# Designing a nanobody against a bacterial carrier domain protein

A lone phenylalanine is the only aromatic residue in a largely polar site on the target, a carrier domain-containing protein from the Terrabacteria group. The binder is a nanobody. Nothing here is measured in a laboratory: every structure and every effect is a computed prediction.

Target sequence: MTTINEDVFKIVAQVAKKKSEDLNLETRLAEDLMLKSMSKIELAALLENKFNITISNFEIRLPKNIKEIIELVQSKIK

Starting nanobody: DVQLVESGGGLVQAGGSLGLSCAASGTIGSIFFVGWYRQAPGKQREMVATSNSSGGALYADSAKGRFTISRDNAKNTVYLQMNSLKPEDTAVYYCNYDIIIGSRSSTDYWGQGTQVTVSS

Structure prediction before any mutation:
Amino acid sequence: MTTINEDVFKIVAQVAKKKSEDLNLETRLAEDLMLKSMSKIELAALLENKFNITISNFEIRLPKNIKEIIELVQSKIK
Amino acid sequence: DVQLVESGGGLVQAGGSLGLSCAASGTIGSIFFVGWYRQAPGKQREMVATSNSSGGALYADSAKGRFTISRDNAKNTVYLQMNSLKPEDTAVYYCNYDIIIGSRSSTDYWGQGTQVTVSS
Repeated sequence: MTTINEDVFKIVAQVAKKKSEDLNLETRLAEDLMLKSMSKIELAALLENKFNITISNFEIRLPKNIKEIIELVQSKIK
Repeated sequence: DVQLVESGGGLVQAGGSLGLSCAASGTIGSIFFVGWYRQAPGKQREMVATSNSSGGALYADSAKGRFTISRDNAKNTVYLQMNSLKPEDTAVYYCNYDIIIGSRSSTDYWGQGTQVTVSS
């Protein structure tokens, strides 16, 4: 049984080439993980596939940290 | 523990405006995500507007240009200004307050809802 949070941590870790265990809710996408626009497009695609949701290029640019990614995903599922 | 109290719902004519508020008490932590969701009879609950922890706002397509989410962090209150209301906006509106409780953990709270009814 895997929570939404755990799945998001794993996906972000995959895109950022980090270990999931090293990430937390306040980890910043740009400043801490150095994620660029192409990596955010990849991130959106992985999240869409995992959760069966739609995330636009505009929407994926709003989150600044992992908590905000989780909340974007939850907003589409809630 | 956090308790949420929604207010501002009611009956309004199409084209009118309503302001919803959601006051949180017993807030834990200083970083939170807030949102407004709605559920019409026989339909699934849908997102209307959210404000992330950085203040960025996201709106459902049906709400863009008509609704505005805002927050007053000093009062732990989130608002939804709804303009140009349509009968399709009729629903129970819920606020959702999501807070960090650990380095990798968060939890959310839901209000009991406030009814918005838009007559033609």

Numbering runs sequentially along each chain, not by an antibody scheme. Initially, the nanobody's CDR3 loop meets the target around F9 and L25, CDR1 and CDR2 lie near target E71 and E68, and the framework touches target K78. Each design makes swaps in the reference, the best nanobody so far.

1. R104->M. In CDR3, R104 rests against target F9 and N24 and hydrogen-bonds to the backbone of target S20 and L23. The design is predicted to bind more weakly. No reliable pose emerges, but methionine's side chain cannot donate those hydrogen bonds, a likely cause.

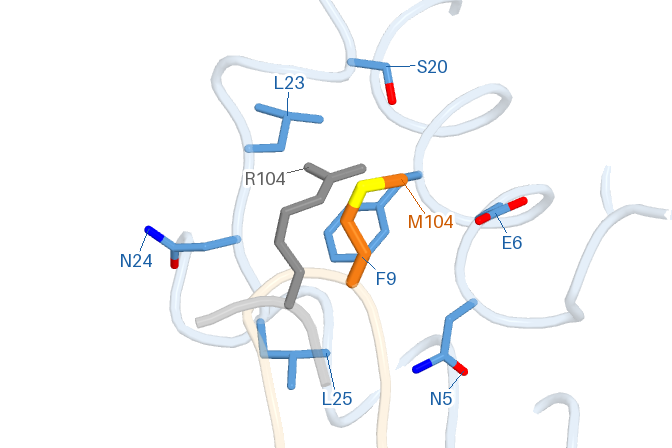
R104->M overlaid on the reference pose near target F9, S20, L23 and N24, with the old side chain gray, the new one orange and target residues blue. Dashes in these pictures mark polar contacts in a single prediction; the description keeps to bonds found in a majority of the models.

2. S105->D. This CDR3 serine only grazes target L25. Predicted affinity is essentially unchanged, and the reference stays. D105 hydrogen-bonds to target N5, and R104 gains a salt bridge to target E6, but the cost of stripping water from charged groups may offset these gains.

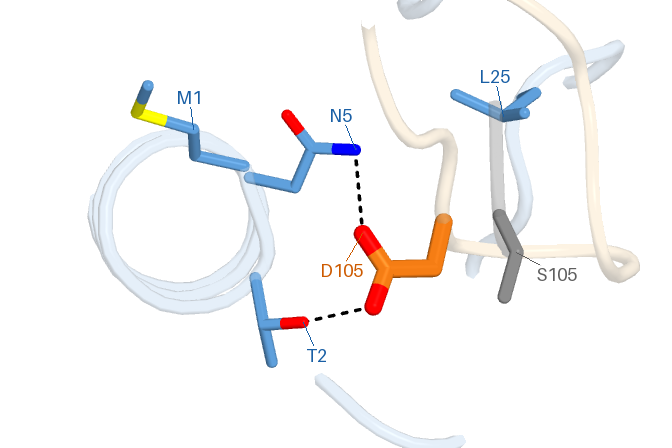
S105->D beside target N5 and L25.

3. F33->N + S106->A. F33 in CDR1 lies against target E71, while S106 in CDR3 brushes target N5 and L25. The predicted effect is negative, and the binder's placement is uncertain. Losing the ring's nonpolar surface is a plausible cause, though either swap could be responsible.

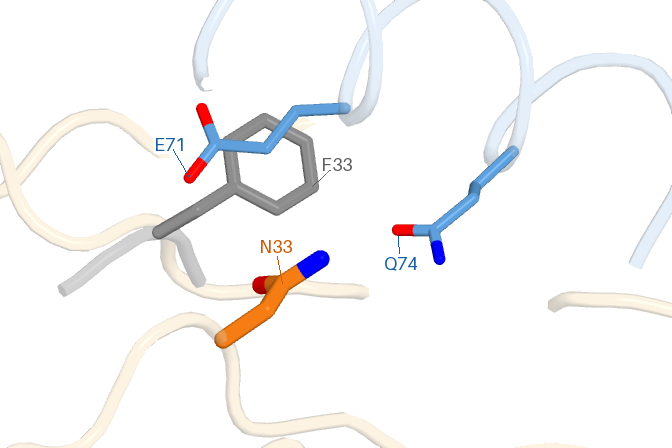
F33->N beside target E71 and Q74.

4. F32->L. In CDR1, F32 makes only glancing contact with target K67. The design is predicted to bind more tightly and becomes the reference. L32 packs against target K67 and E71, and neighboring F33 gains contact with target Q74 and K78, although D108 loses its salt bridge to that lysine. The smaller leucine probably lets CDR1 settle against the helix.

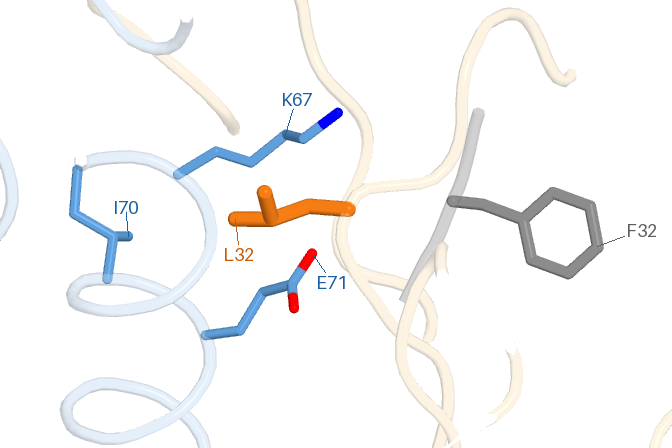
F32->L near target K67, I70 and E71, with the old binder overlaid on the new pose.

5. S105->Q. The serine lightly touches target N5 and L25. Predicted affinity falls, and the complex cannot be modeled with confidence. Since aspartate is tolerated here, glutamine's extra length may be the difficulty.

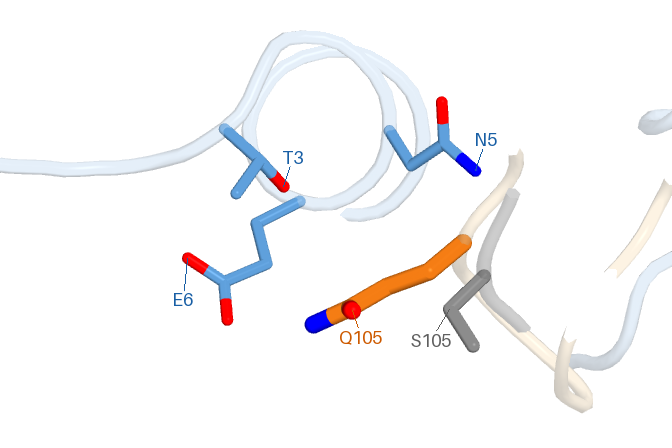
S105->Q beside target T3, N5 and E6.

6. L58->N + S103->R. L58 in CDR2 skims target E59, L72, S75 and K76; S103 in CDR3 shares a backbone-to-backbone hydrogen bond with target L25. This design is expected to be a weaker binder. N58 bonds to the backbone of target S75, and R103 keeps its backbone bond while touching target N24. However, binder Y37 and T50 lose target S75, and F33 loses target K78, which may outweigh the gains.

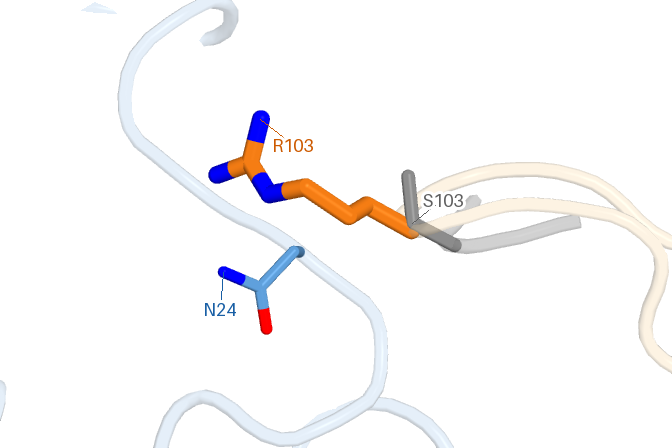
S103->R beside target N24.

7. F33->L + L58->N. F33 covers target E71, Q74, S75 and K78, whereas L58 is peripheral. Predicted binding holds about level, so neither swap is kept. L33 contacts target Q74 and S75, and N58 hardly reaches the latter. New bonds from D98 to target Q74 and D108 to target K78 may balance the loss of Y37's bond to target S75.

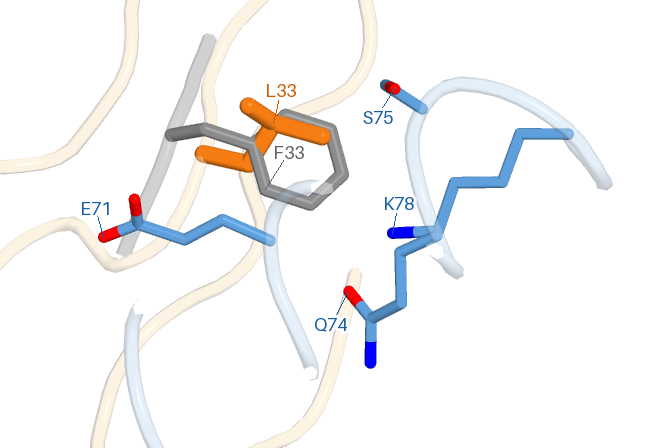
F33->L among target E71, Q74, S75 and K78.

8. D108->Y. This CDR3 aspartate sits against target K78. Predicted affinity falls sharply, leaving no dependable pose. A small, negative side chain probably suits the lysine's surroundings better than a bulky, neutral ring.

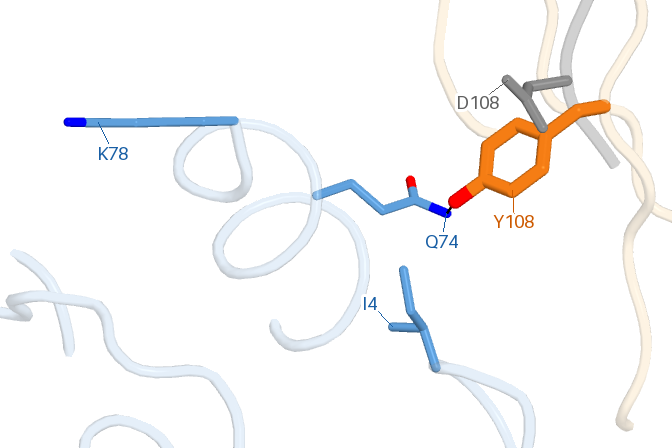
D108->Y near target I4, Q74 and K78.

9. L32->I + R104->I. L32 contacts target K67 and E71; R104 holds its original contacts plus a salt bridge to target E6. The design is predicted to bind far more weakly. Its geometry is unresolved, but isoleucine cannot reproduce arginine's polar bonds, and branching near the backbone at position 32 may add to the cost.

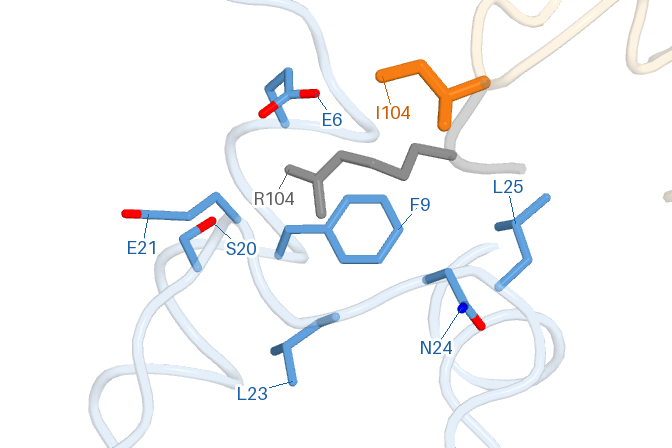
R104->I overlaid on the reference pose near target E6, F9, S20, L23 and N24.

10. N52->F + S106->T. N52 in CDR2 leans on target E71, and S106 hydrogen-bonds to target N5. Predicted affinity rises greatly, making this the reference. F52 spans target E71 and S75, while T106 preserves the serine's bond. Binder S54 gains contacts with target E68 and E71, and L58 with target K76, though N96 loses its bond to target K78. Broader coverage of the helix is a likely explanation, but the two swaps' contributions cannot be separated.

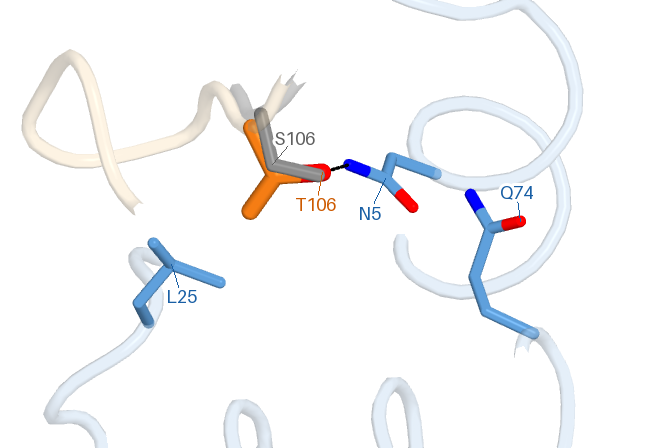
S106->T near target N5, L25 and Q74.

11. G56->K + D98->L. G56 in CDR2 has no steady partner, while D98 in CDR3 forms a salt bridge with target K78. The predicted effect is neutral, and the reference stands. K56 grazes target L62, and L98 packs against target Q74. That packing may compensate for losing the salt bridge and the recently gained S54 and L58 contacts.

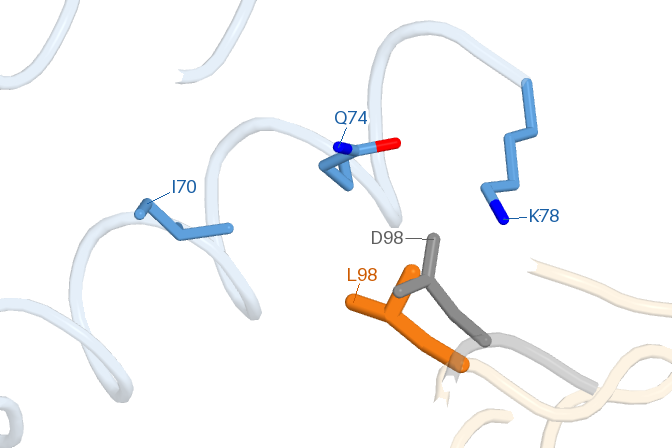
D98->L near target I70, Q74 and K78.

12. S103->Y + T107->Y. S103 pairs with the backbone of target L25, and T107, also in CDR3, scarcely meets target M1. A much weaker binder is expected. Y103 retains the backbone bond and touches target N24, while Y107 finds no steady partner. Both D98 and D108 lose their packing against target K78, suggesting that the added bulk disturbs CDR3.

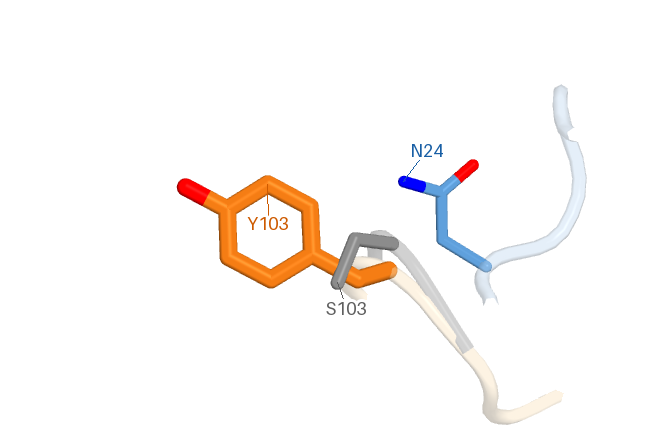
S103->Y beside target N24.

13. S103->F + R104->W. Together, the old residues bond to the target backbone at S20, L23 and L25 and contact target F9 and N24. The predicted effect is strongly negative, with no trustworthy pose. Two large aromatics may fit this loop poorly, and tryptophan lacks arginine's array of hydrogen-bond donors.

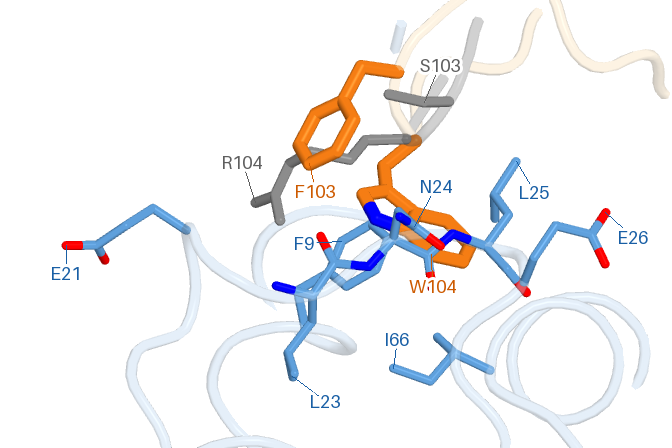
S103->F + R104->W overlaid on the reference pose near target F9, L23, N24 and L25.

14. R104->G. The arginine lies along target F9 and N24, reaching the backbone of target S20 and L23. Predicted affinity falls steeply, and no clear binding mode remains. Glycine removes side-chain packing as well as hydrogen bonding, and may also loosen the loop.

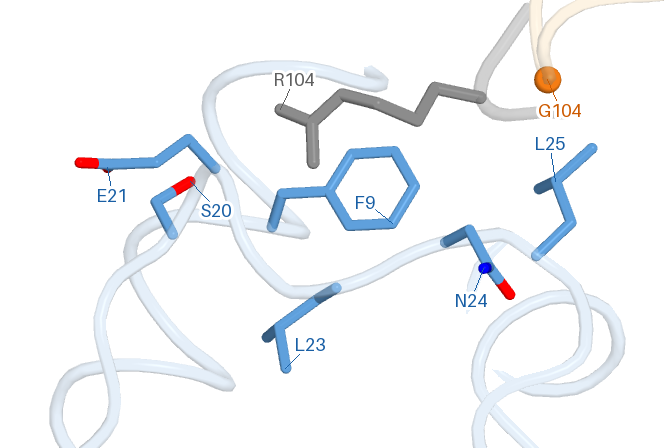
R104->G overlaid on the reference pose near target F9, S20, L23 and N24.

15. F33->R + F52->A. Both rings touch target E71 and S75, and F33 also reaches target Q74 and K78. The design is predicted to bind much more weakly. Both new residues contact only target E71, with R33 bonding to its backbone, while binder Y37, T50 and L58 lose contacts. This helix appears to favor broad nonpolar packing despite its charges.

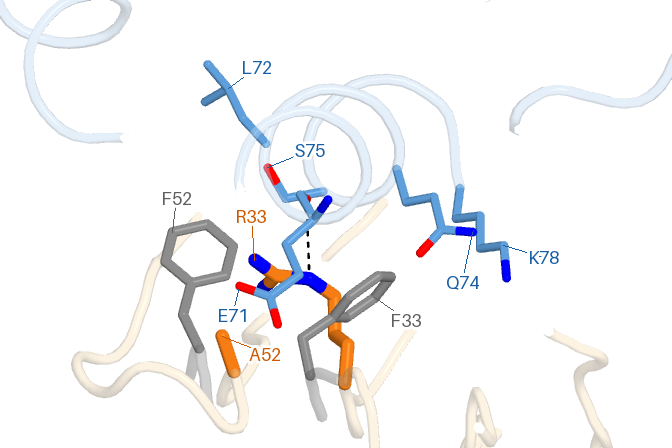
F33->R + F52->A along target E71, Q74, S75 and K78.

16. F33->L + D98->L. F33 lies across target E71, Q74, S75 and K78, and D98 pairs with that lysine. The predicted effect is positive, and this design becomes the reference. L33 packs against target E71, Q74 and S75, adding a backbone hydrogen bond to the glutamate, and L98 meets target Q74. N96 regains its bond to target K78 and R104's backbone bonds to target N5, although Y37 and S54 lose contacts. Each swap has appeared in a neutral pair (designs 7 and 11), so the leucines may cooperate, or their earlier partners may have masked a benefit.

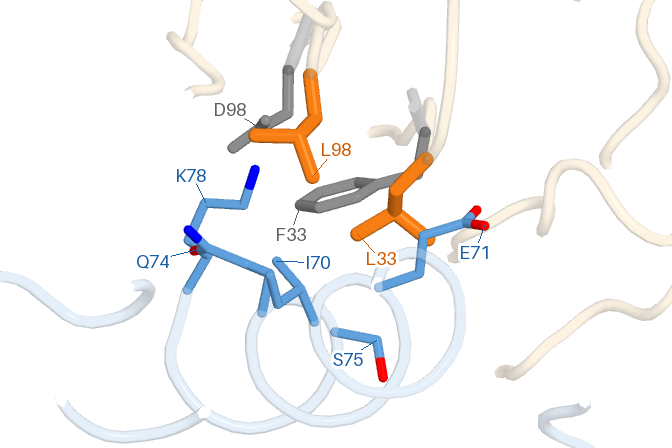
F33->L + D98->L along target E71, Q74, S75 and K78.

17. L32->F + D108->P. L32 rests on target K67 and E71, and D108 forms a salt bridge with target K78. The design is expected to be a far weaker binder, and its pose is uncertain. Both swaps are suspect: one reverses design 4, while the other removes a charge and constrains the CDR3 backbone.

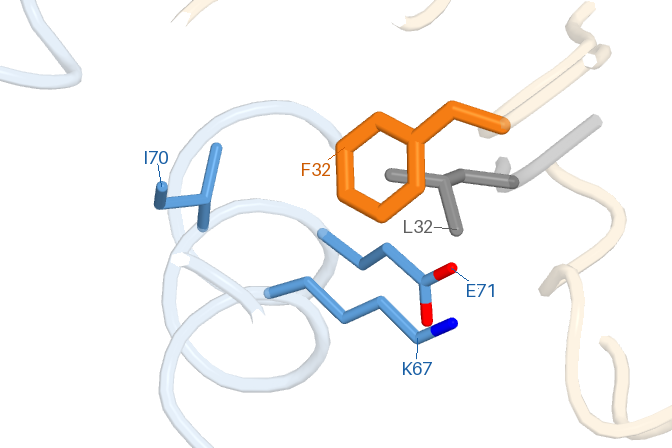
L32->F near target K67, I70 and E71.

18. S53->K. This CDR2 serine hydrogen-bonds to target E71 through both backbone and side chain. Predicted affinity falls a long way. Despite its complementary charge, K53 hardly touches the glutamate, and L33 loses its bond to target E71 and its packing against target Q74. Lysine is probably too long to reproduce serine's close fit.

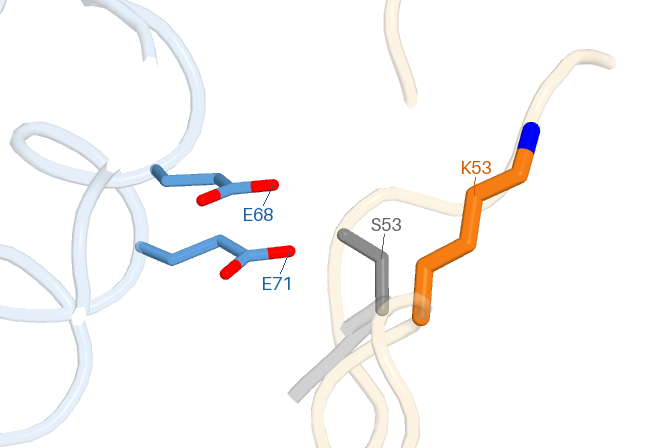
S53->K beside target E68 and E71.

The best design overall is design 16, which carries F32->L + F33->L + N52->F + D98->L + S106->T. It has a confidently modeled interface and is predicted to bind far more tightly than the starting nanobody.

Final nanobody: DVQLVESGGGLVQAGGSLGLSCAASGTIGSILLVGWYRQAPGKQREMVATSFSSGGALYADSAKGRFTISRDNAKNTVYLQMNSLKPEDTAVYYCNYLIIIGSRSTTDYWGQGTQVTVSS

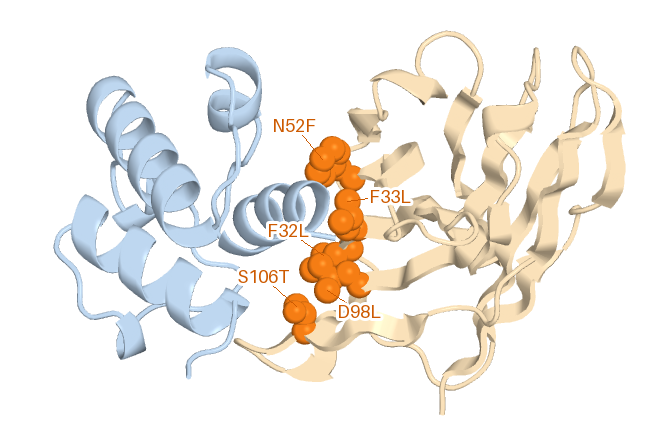
The whole final complex, with the target pale blue, the binder pale orange and side chains that differ from the start as orange spheres.

Along the target helix from K67 to S75, the predictions favor nonpolar packing: leucines at binder positions 32, 33 and 98 and phenylalanine at 52, although only L32's benefit is seen in isolation. Beside them, they favor a small hydrogen-bonding residue, S53, facing target E71. Target K78 is best served by acidic D108, with binder N96 and the framework rings Y37 and W110 around it.

Near target F9 and the adjoining loop, the predictions favor keeping binder R104, which combines packing with hydrogen bonds to the target backbone; every design replacing it is predicted to bind more weakly. They also favor small polar residues at binder positions 103 and 106, which bond to target L25 and N5. They argue against adding bulk to this stretch of CDR3, stripping nonpolar surface from positions 33 and 52, and introducing a long positive side chain merely because a target glutamate is nearby.